# Mutating a minibinder against a cyanobacterial DNA-binding domain

The target is the methylated-DNA-[protein]-cysteine S-methyltransferase DNA binding domain-containing protein from Cyanophyceae.

Target sequence: MAKSAAFARIKSQVLTLTYSIPVGRVSTYRSLGEHLDVMPRHVAYILTTLKEEEKADLPWYRVVSDNGAVSAPNPVKAKAQMELLAAEGVAIGPQKTILNFAAIFVAAPDLASGIPPQKRSHPAPELSD

Starting binder: MKKTKEEIKERFEEIIRLVFGPDPDNESPEADKAIKEFHEMIDEGYSREELIEFIIEVFGRKFDPKDKEFFLDSVDYIFEDDD

Predicted structure:
């Protein structure tokens, strides 16, 4: 069905953008969401519902909240996210916030992903009715 | 082969925790409550049609239109194997 294919496409694009984030760099749910024309919570939804085999080679931990907050709602994932970031040299402060966020942030349009800015379904709102 | 109520529940529990997190960019108190209720309906074993009705009536009225579209697509994705 077209609806199932649409979700699958957006999921694939989130994964591709996430994969393109360089080691030691981060992006945000908001930046990815704006690039794909979805809400930040939709990006977060996709990244947190991945099965373990889908996460194996994906740097899901390089996607954080705005201003560098590491705010994964699952405590196990929050700890793992901070550990994986720290292993890449990302300094995280006592409030689970990346200390040098502005220096390591990469906006989605600047990622070498091959995905141009997207526009979801966009009917013309003219006199068609 | 078919997804069980428990498999659907596990999947949505992770979603609920993410969406209700303290992320300012990812947060709307009304959306958080709606998604929590949506998750509870899945845990209770509501049908595909009942979930679609909830999304249309709740997300389709007060929230960003992208929420309605996205969550309708996610329901189709979840139930794809249950035909």
């Amino acid at each position: 069905m077209a609806k199932s294919a649409a979700f699958a496409r957006i999921k694939s694009q989130v994964l591709t953008l996430t994969y393109s984030i360089p080691v030691g760099r981060v992006s945000t749910y908001r930046s990815l969401g704006e690039h794909l024309d979805v809400m930040p919570r939709h990006v977060a939804y996709i990244l947190t519902t991945l099965k373990e085999e889908e996460k194996a080679d994906l740097p899901w931990y390089r996607v954080v909240s705005d201003n560098g907050a590491v705010s994964a709602p699952n405590p196990v994932k929050a700890k793992a996210q901070m550990e994986l970031l720290a292993a890449e040299g990302v300094a995280i402060g006592p409030q689970k916030t990346i200390l040098n966020f502005a220096a390591i942030f990469v906006a989605a349009p600047d990622l070498a992903s091959g995905i141009p800015p997207q526009k979801r379904s966009h009917p013309a709102p003219e006199l068609s009715d | 082969m078919k997804k069980t109520k428990e498999e659907i529940k596990e999947r949505f529990e992770e979603i609920i925790r993410l969406v209700f997190g303290p992320d300012p960019d990812n947060e709307s108190p009304e959306a958080d409550k709606a998604i929590k209720e949506f998750h509870e309906m899945i845990d209770e074993g509501y049908s595909r049609e009942e979930l679609i009705e909830f999304i249309i009536e709740v997300f389709g009225r007060k929230f960003d239109p992208k929420d309605k579209e996205f969550f309708l697509d996610s329901v189709d994705y979840i139930f794809e194997d249950d035909d």

All structures and outcomes here are model predictions, with no experimental testing behind them.

## Trial 1: Leu18 to Trp and Tyr77 to Trp

Mutating the binder's Leu18 and Tyr77 to Trp is predicted to improve binding. Leu18, in helix 1, lies against the target's Thr48 and Pro73, whereas the broad indole spans Tyr29, Ala44, Ala72 and Pro73. In helix 4, position 77 trades the target's Phe7 for Thr49. The pose shifts, and binder Asp73 gains a hydrogen bond to target Tyr45.

Wider nonpolar coverage plausibly helps, though neither mutation can be credited separately. The pair becomes the running best.

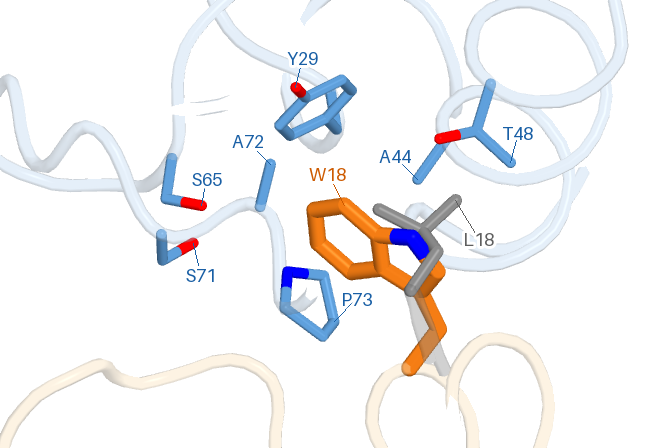
Leu18 to Trp near the target's Tyr29, Ala44, Thr48 and Pro73, with the old side chain gray, the new one orange and target residues blue. Each close-up shows one of several predicted models, with close polar atoms joined by dashes; only those that persist from model to model count as bonds in the text.

## Trial 2: Leu72 to Glu

With Leu72 to Glu, the design is more likely to bind, by the model. Neither side chain at this helix 4 position makes lasting contact with the target, so the contacts leave the gain unexplained. Glu72 is carried forward.

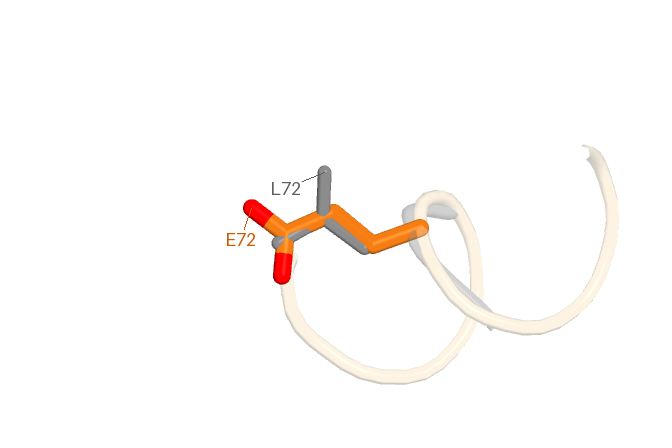
Leu72 to Glu, with no target residue close enough to show.

## Trial 3: Pro65 to Arg

Pro65 to Arg is predicted to impair binding. Neither residue steadily engages the target, but the binder's neighboring Asp64 loses contact with target Met39. Proline's rigidity may help position the start of helix 4 in this design, and it stays.

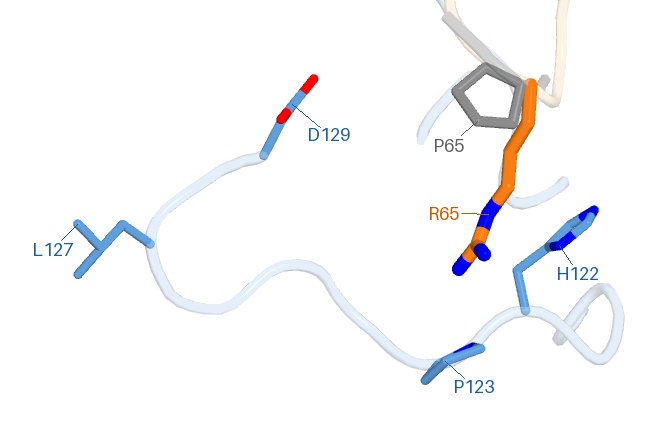
Pro65 to Arg beside the target's His122, Pro123, Leu127 and Asp129.

## Trial 4: Glu14 to Trp and Trp18 to Thr

After Glu14 to Trp and Trp18 to Thr, predicted binding is greatly reduced, and the model cannot place the binder reliably. In the running best, Glu14 forms a salt bridge with target Lys77, while Trp18 covers the target's Tyr29, Ala44 and Pro73 region and hydrogen-bonds to Thr48. The pair removes both the charge and the large ring at 18, and either loss could matter.

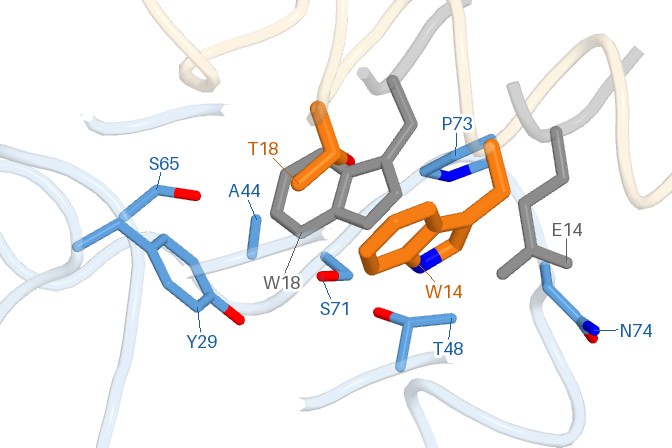
Glu14 to Trp and Trp18 to Thr near the target's Tyr29, Ala44, Thr48 and Pro73.

## Trial 5: Phe20 to Asp

Phe20 to Asp leaves the design less likely to bind, by the model. The helix 1 phenyl ring rests against target Arg41. Asp could in principle pair with that arginine, but it finds no steady partner. A new hydrogen bond from binder Glu14 to target Thr48 apparently does not compensate, so Phe20 remains.

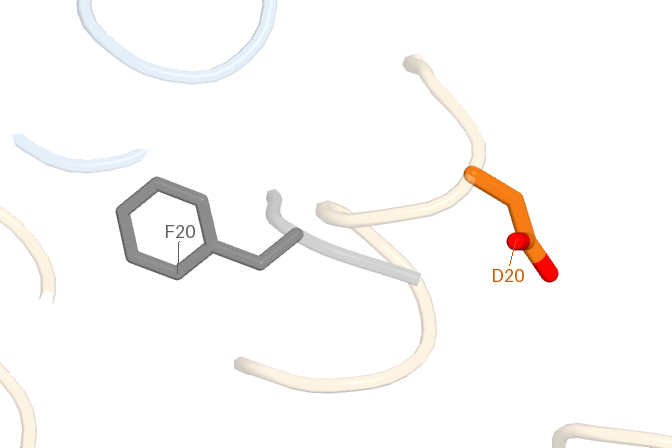
Phe20 to Asp, with the old binder overlaid on the new pose and no target residue near enough to draw.

## Trial 6: Val19 to Ile and Asp64 to Tyr

Together, Val19 to Ile and Asp64 to Tyr are predicted to impair binding. Val19 contacts the target's Arg41 and Tyr45, but the larger Ile only grazes Arg41. Loop position 64 meets target Met39 either way, and binder Trp18 loses its hydrogen bond to target Thr48. A poorer helix 1 fit is plausible, although Tyr64 may share the blame. Neither is kept.

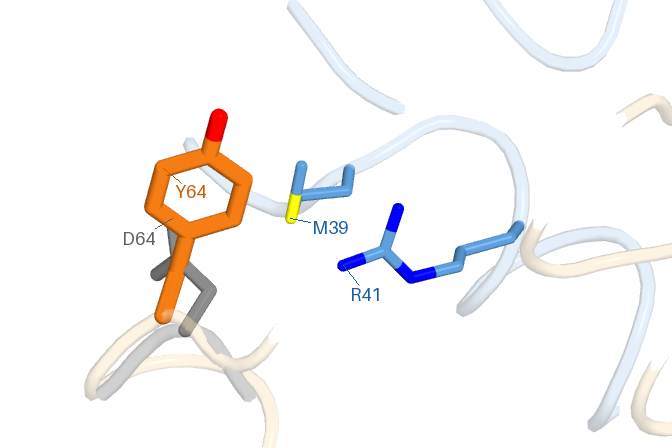
Asp64 to Tyr beside the target's Met39 and Arg41.

## Trial 7: Asp73 to Glu

Predicted binding is reduced by Asp73 to Glu. From helix 4, Asp73 touches the target's Phe7, forms a salt bridge with Lys3 and hydrogen-bonds with Tyr45. Glu still touches Lys3 and Phe7 but loses those polar interactions.

The charge is the same, so the extra methylene probably puts the carboxylate out of position. Gains elsewhere, including a salt bridge from binder Glu80 to target Lys51, fall short, and Asp73 stays.

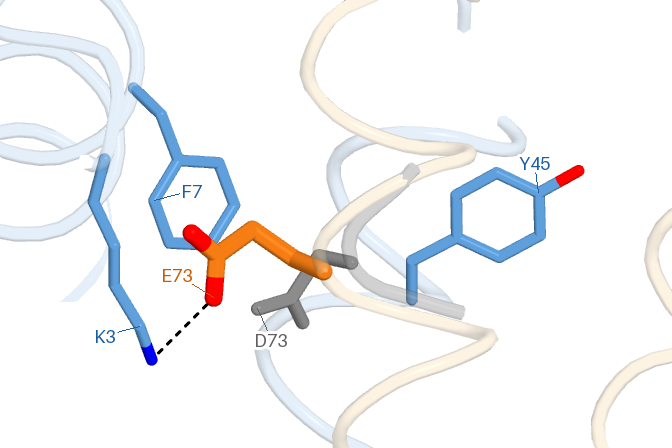
Asp73 to Glu among the target's Lys3, Phe7 and Tyr45.

## Trial 8: Phe63 to Ile, Lys66 to Arg, Asp73 to Glu and Trp77 to Glu

Combining Phe63 to Ile, Lys66 to Arg, Asp73 to Glu and Trp77 to Glu makes the design far less likely to bind, by the model. No dependable complex emerges.

Beforehand, Phe63 has no steady target partner, Lys66 pairs with target Asp37, and Trp77 lies on target Thr49. Glu73 is already unfavorable alone, and replacing the ring at 77 with a charge may add to the damage, but the effects cannot be separated.

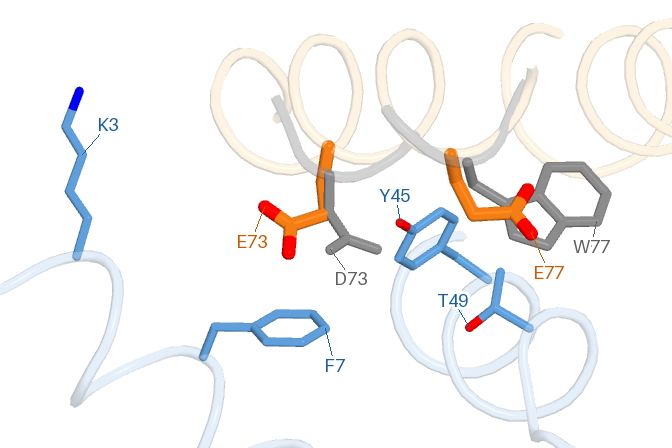
Asp73 to Glu and Trp77 to Glu near the target's Lys3, Phe7, Tyr45 and Thr49.

## Trial 9: Pro65 to Glu and Asp73 to Arg

Pro65 to Glu with Asp73 to Arg is predicted to impair binding severely, leaving the binder's position uncertain. Arg73 would put a long, positive side chain where Asp pairs with target Lys3. Repulsion is a reasonable suspect, though losing the proline, which has no steady target contact, could also contribute.

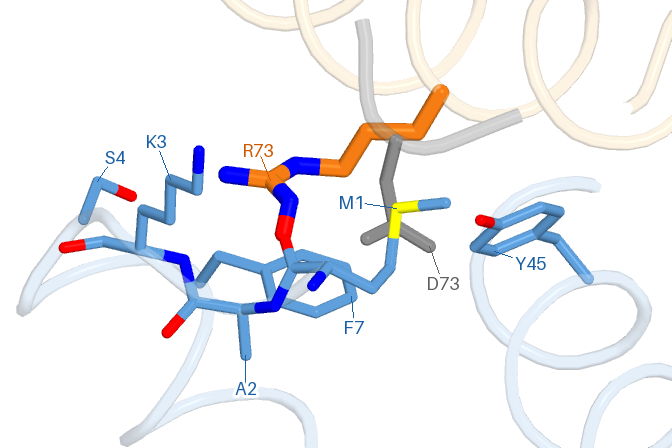
Asp73 to Arg near the target's Lys3, Ser4, Phe7 and Tyr45.

## Trial 10: Asp73 to Leu and Glu80 to Ser

With Asp73 to Leu and Glu80 to Ser, predicted binding is sharply reduced and no trustworthy arrangement is found. Leu might suit target Phe7, but its side chain cannot reproduce the polar interactions with Lys3 and Tyr45. Binder Glu80 has no lasting target contact, making position 73 the likelier cause, although this pair does not prove it.

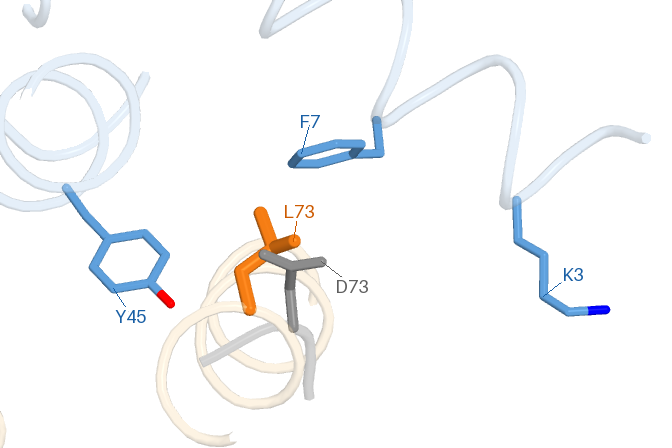
Asp73 to Leu facing the target's Lys3, Phe7 and Tyr45.

## Trial 11: Glu14 to Asp, Asp64 to Asn, Lys66 to Glu and Glu69 to Arg

Glu14 to Asp, Asp64 to Asn, Lys66 to Glu and Glu69 to Arg are jointly predicted to impair binding heavily. The model settles on no reliable placement.

The charge reversals at 66 and 69 would turn salt bridges with the target's Asp37 and Arg120 into like-charge encounters. Asp14 has less reach toward target Lys77, and Asn64 removes a charge beside target Met39. Any of these could contribute.

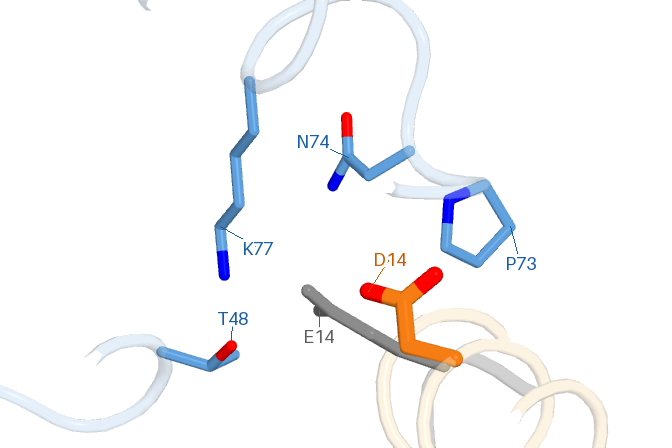
Glu14 to Asp, overlaid on the earlier pose, near the target's Thr48, Pro73, Asn74 and Lys77.

## Trial 12: Glu14 to Ser

Glu14 to Ser alone makes the design much less likely to bind, by the model, and its docking becomes uncertain. Glu14 lies along target Thr48 and pairs with Lys77. Short, neutral Ser lacks both the reach and the charge, suggesting that this interaction helps anchor helix 1. Glu14 is retained.

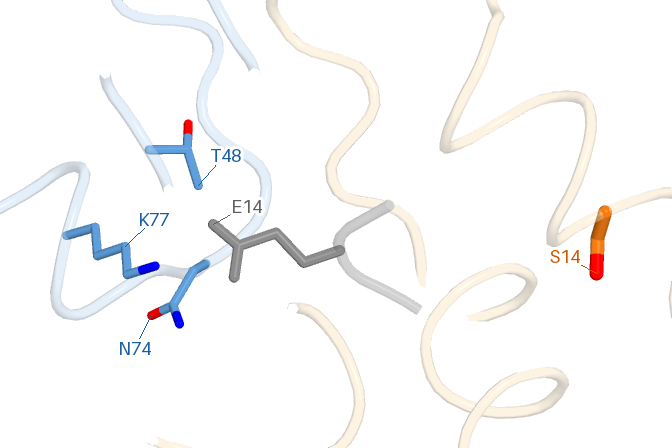
Glu14 to Ser, overlaid on the earlier pose, beside the target's Thr48, Asn74 and Lys77.

## Trial 13: Gly60 to Phe

Predicted binding is improved by Gly60 to Phe. Neither residue at this helix 3 position steadily touches the target. Elsewhere, the binder's Val19 and Lys62 gain backbone hydrogen bonds with target Arg41, while hydrogen bonds from binder Trp18 to target Thr48 and from binder Asp67 to target His42 disappear.

The effect seems indirect, perhaps because Phe favors a helix more than Gly does. Phe60 joins the running best.

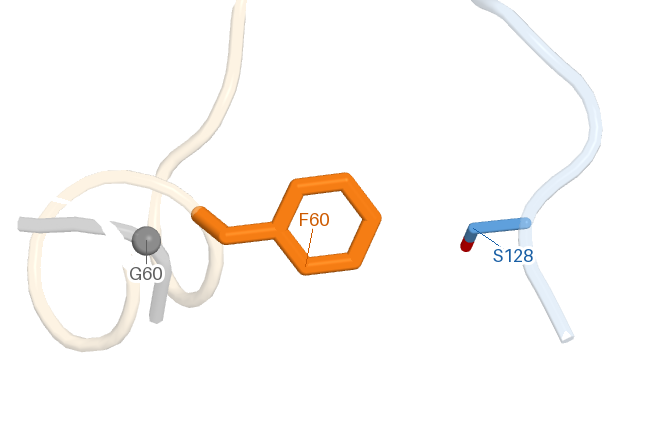
Gly60 to Phe with the target's Ser128.

## Trial 14: His39 to Asn

His39 to Asn is predicted to impair binding. This helix 2 position has no steady target contact before or after. The binder's Lys66 and Asp67 both lose touch with target Met39, although Asp67 regains its bond to target His42. These distant changes offer no clear mechanism, and the running best is unchanged.

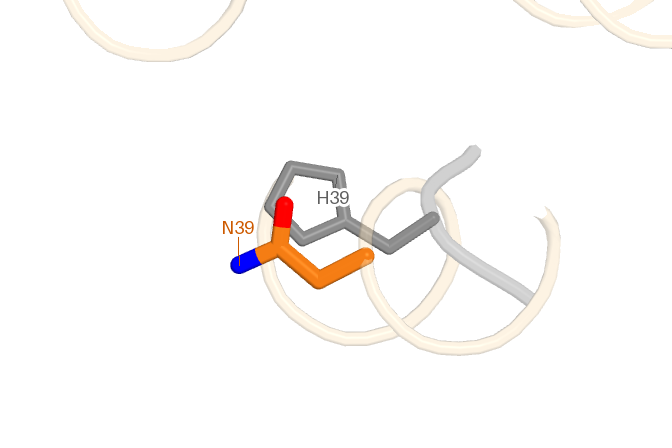
His39 to Asn, with no target residue within drawing range.

## Trial 15: Glu14 to Tyr

For Glu14 to Tyr, predicted binding is strongly reduced, with no convincing complex. Tyr offers size and a hydroxyl but cannot replace the salt bridge to target Lys77. Since small Ser and large Tyr both fare badly, the missing negative charge is the simplest shared explanation.

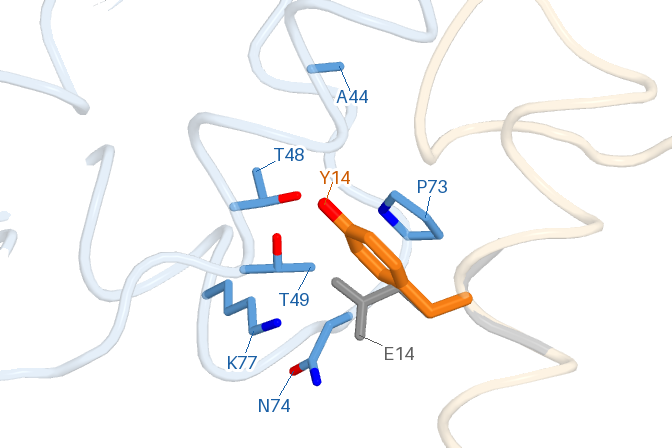
Glu14 to Tyr, overlaid on the earlier pose, near the target's Thr48, Pro73, Asn74 and Lys77.

## Trial 16: Trp18 to Met, Pro65 to Ala, Glu69 to Tyr and Asp73 to Arg

A design carrying Trp18 to Met, Pro65 to Ala, Glu69 to Tyr and Asp73 to Arg is far less likely to bind, by the model, and cannot be positioned with confidence.

Flexible Met lacks the flat face that Trp presents to the target's Tyr29, Ala44 and Pro73, and Arg73 again reverses the charge beside target Lys3. In the running best, Pro65 touches target His122, and Glu69 meets the target's Ala6, Phe7 and Ile10. With so much disturbed, no single cause stands out.

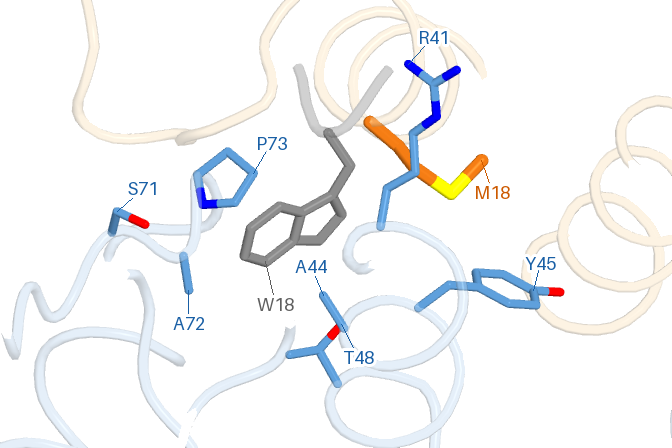
Trp18 to Met, overlaid on the earlier pose, near the target's Ala44, Tyr45, Thr48 and Pro73.

## Trial 17: Asp67 to Glu

Asp67 to Glu reduces predicted binding. The longer helix 4 side chain keeps the salt bridge with target Arg41 and adds a hydrogen bond to His42, but leaves Met39. The pose shifts, and the binder's Val19 and Lys62 lose their backbone bonds with target Arg41. Those losses may outweigh the local gain in this design, so Asp67 stays.

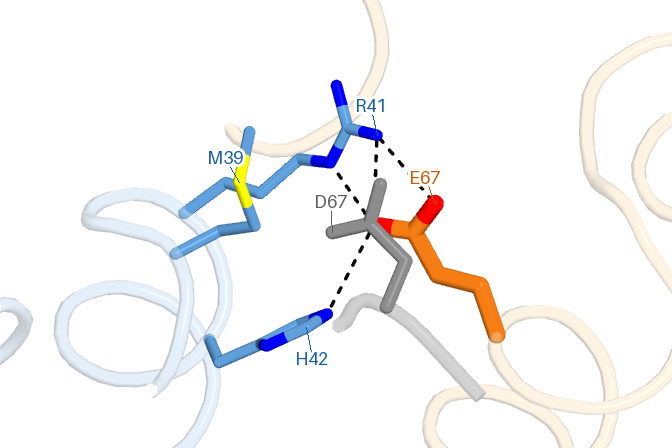
Asp67 to Glu beside the target's Met39, Arg41 and His42.

## Trial 18: His39 to Asn, Pro65 to Arg, Asp67 to Glu and Lys68 to Arg

His39 to Asn, Pro65 to Arg, Asp67 to Glu and Lys68 to Arg together improve predicted binding. Glu67 pairs with target Arg41 and hydrogen-bonds to His42. Asn39, Arg65 and Arg68 have no steady target partners, and Pro65's contact with target His122 is gone. As the pose shifts, the binder's Glu14 and Trp18 return to target Thr48, while Val19 and Lys62 lose their backbone bonds with target Arg41.

These changes resemble those of Glu67 alone, so they do not explain the different outcome. Asn39, Arg65 and Glu67 are each unfavorable in their single trials, and Arg68 is never tried alone, so the credit belongs to the combination. All four are carried forward.

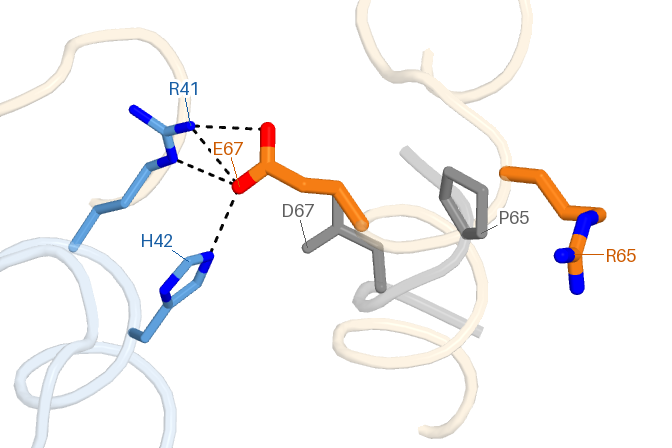
Asp67 to Glu and Pro65 to Arg, with the old binder overlaid on the new pose and the target's Arg41 and His42 shown.

## Trial 19: Phe70 to Leu

Phe70 to Leu is predicted to impair binding greatly, and the model no longer places the binder reliably. Phe70 projects from helix 4 into a largely nonpolar site formed by the target's Phe7, Ile10, His42, Tyr45 and Ile46. Leu is hydrophobic too, but smaller and nonaromatic, so it probably fills this site poorly. Phe70 stays.

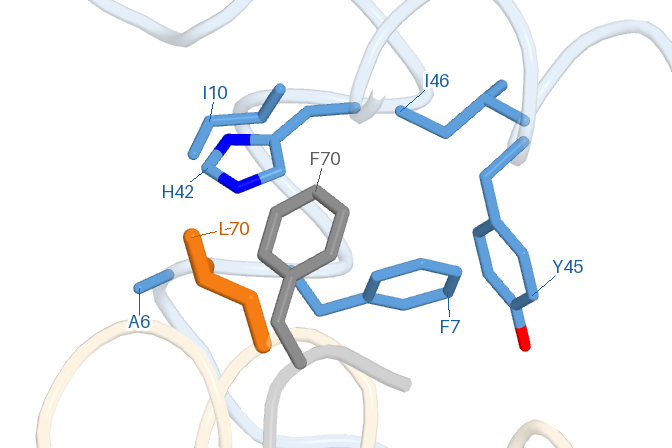
Phe70 to Leu among the target's Phe7, Ile10, His42, Tyr45 and Ile46.

## The final design and what the target favors

The overall best comes from trial 18 and is far more likely to bind than the starting design, by the model, with a confidently predicted interface. It carries Trp18, Asn39, Phe60, Arg65, Glu67, Arg68, Glu72 and Trp77.

Final binder: MKKTKEEIKERFEEIIRWVFGPDPDNESPEADKAIKEFNEMIDEGYSREELIEFIIEVFFRKFDRKEREFFEDSVDWIFEDDD

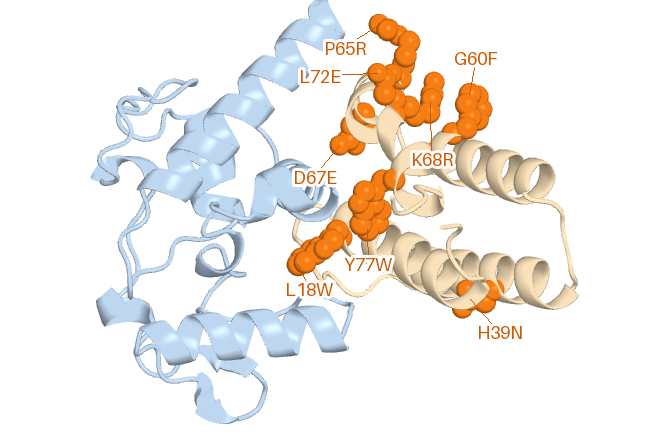
The final complex, with the target pale blue, the binder pale orange and side chains that differ from the start as orange spheres.

The predictions favor an interface carried by binder helices 1 and 4. The clearest requirements are Glu14, reaching target Lys77, and aromatic Phe70, filling the site between the target's Phe7 and Tyr45. Asp73 is preferred over longer Glu, probably for its fit with target Tyr45. Its salt bridge with target Lys3 is absent from the final model.

Trp18 over the target's Tyr29, Ala44 and Pro73, and Trp77 against Thr48 and Thr49, are favored as a pair. The binder's Ile15, Val19, Phe71 and Ser74 surround target Tyr45. An acid at 67 meets target Arg41, with Glu preferred only alongside its companion mutations. Glu72 and Phe60 improve predicted binding without steady target contact.

The predictions argue against removing the charge at 14, shrinking the ring at 70 or replacing Phe20 with Asp. Less directly, they also disfavor smaller residues at 18, Leu or Arg at 73, and charge reversals at 66 and 69.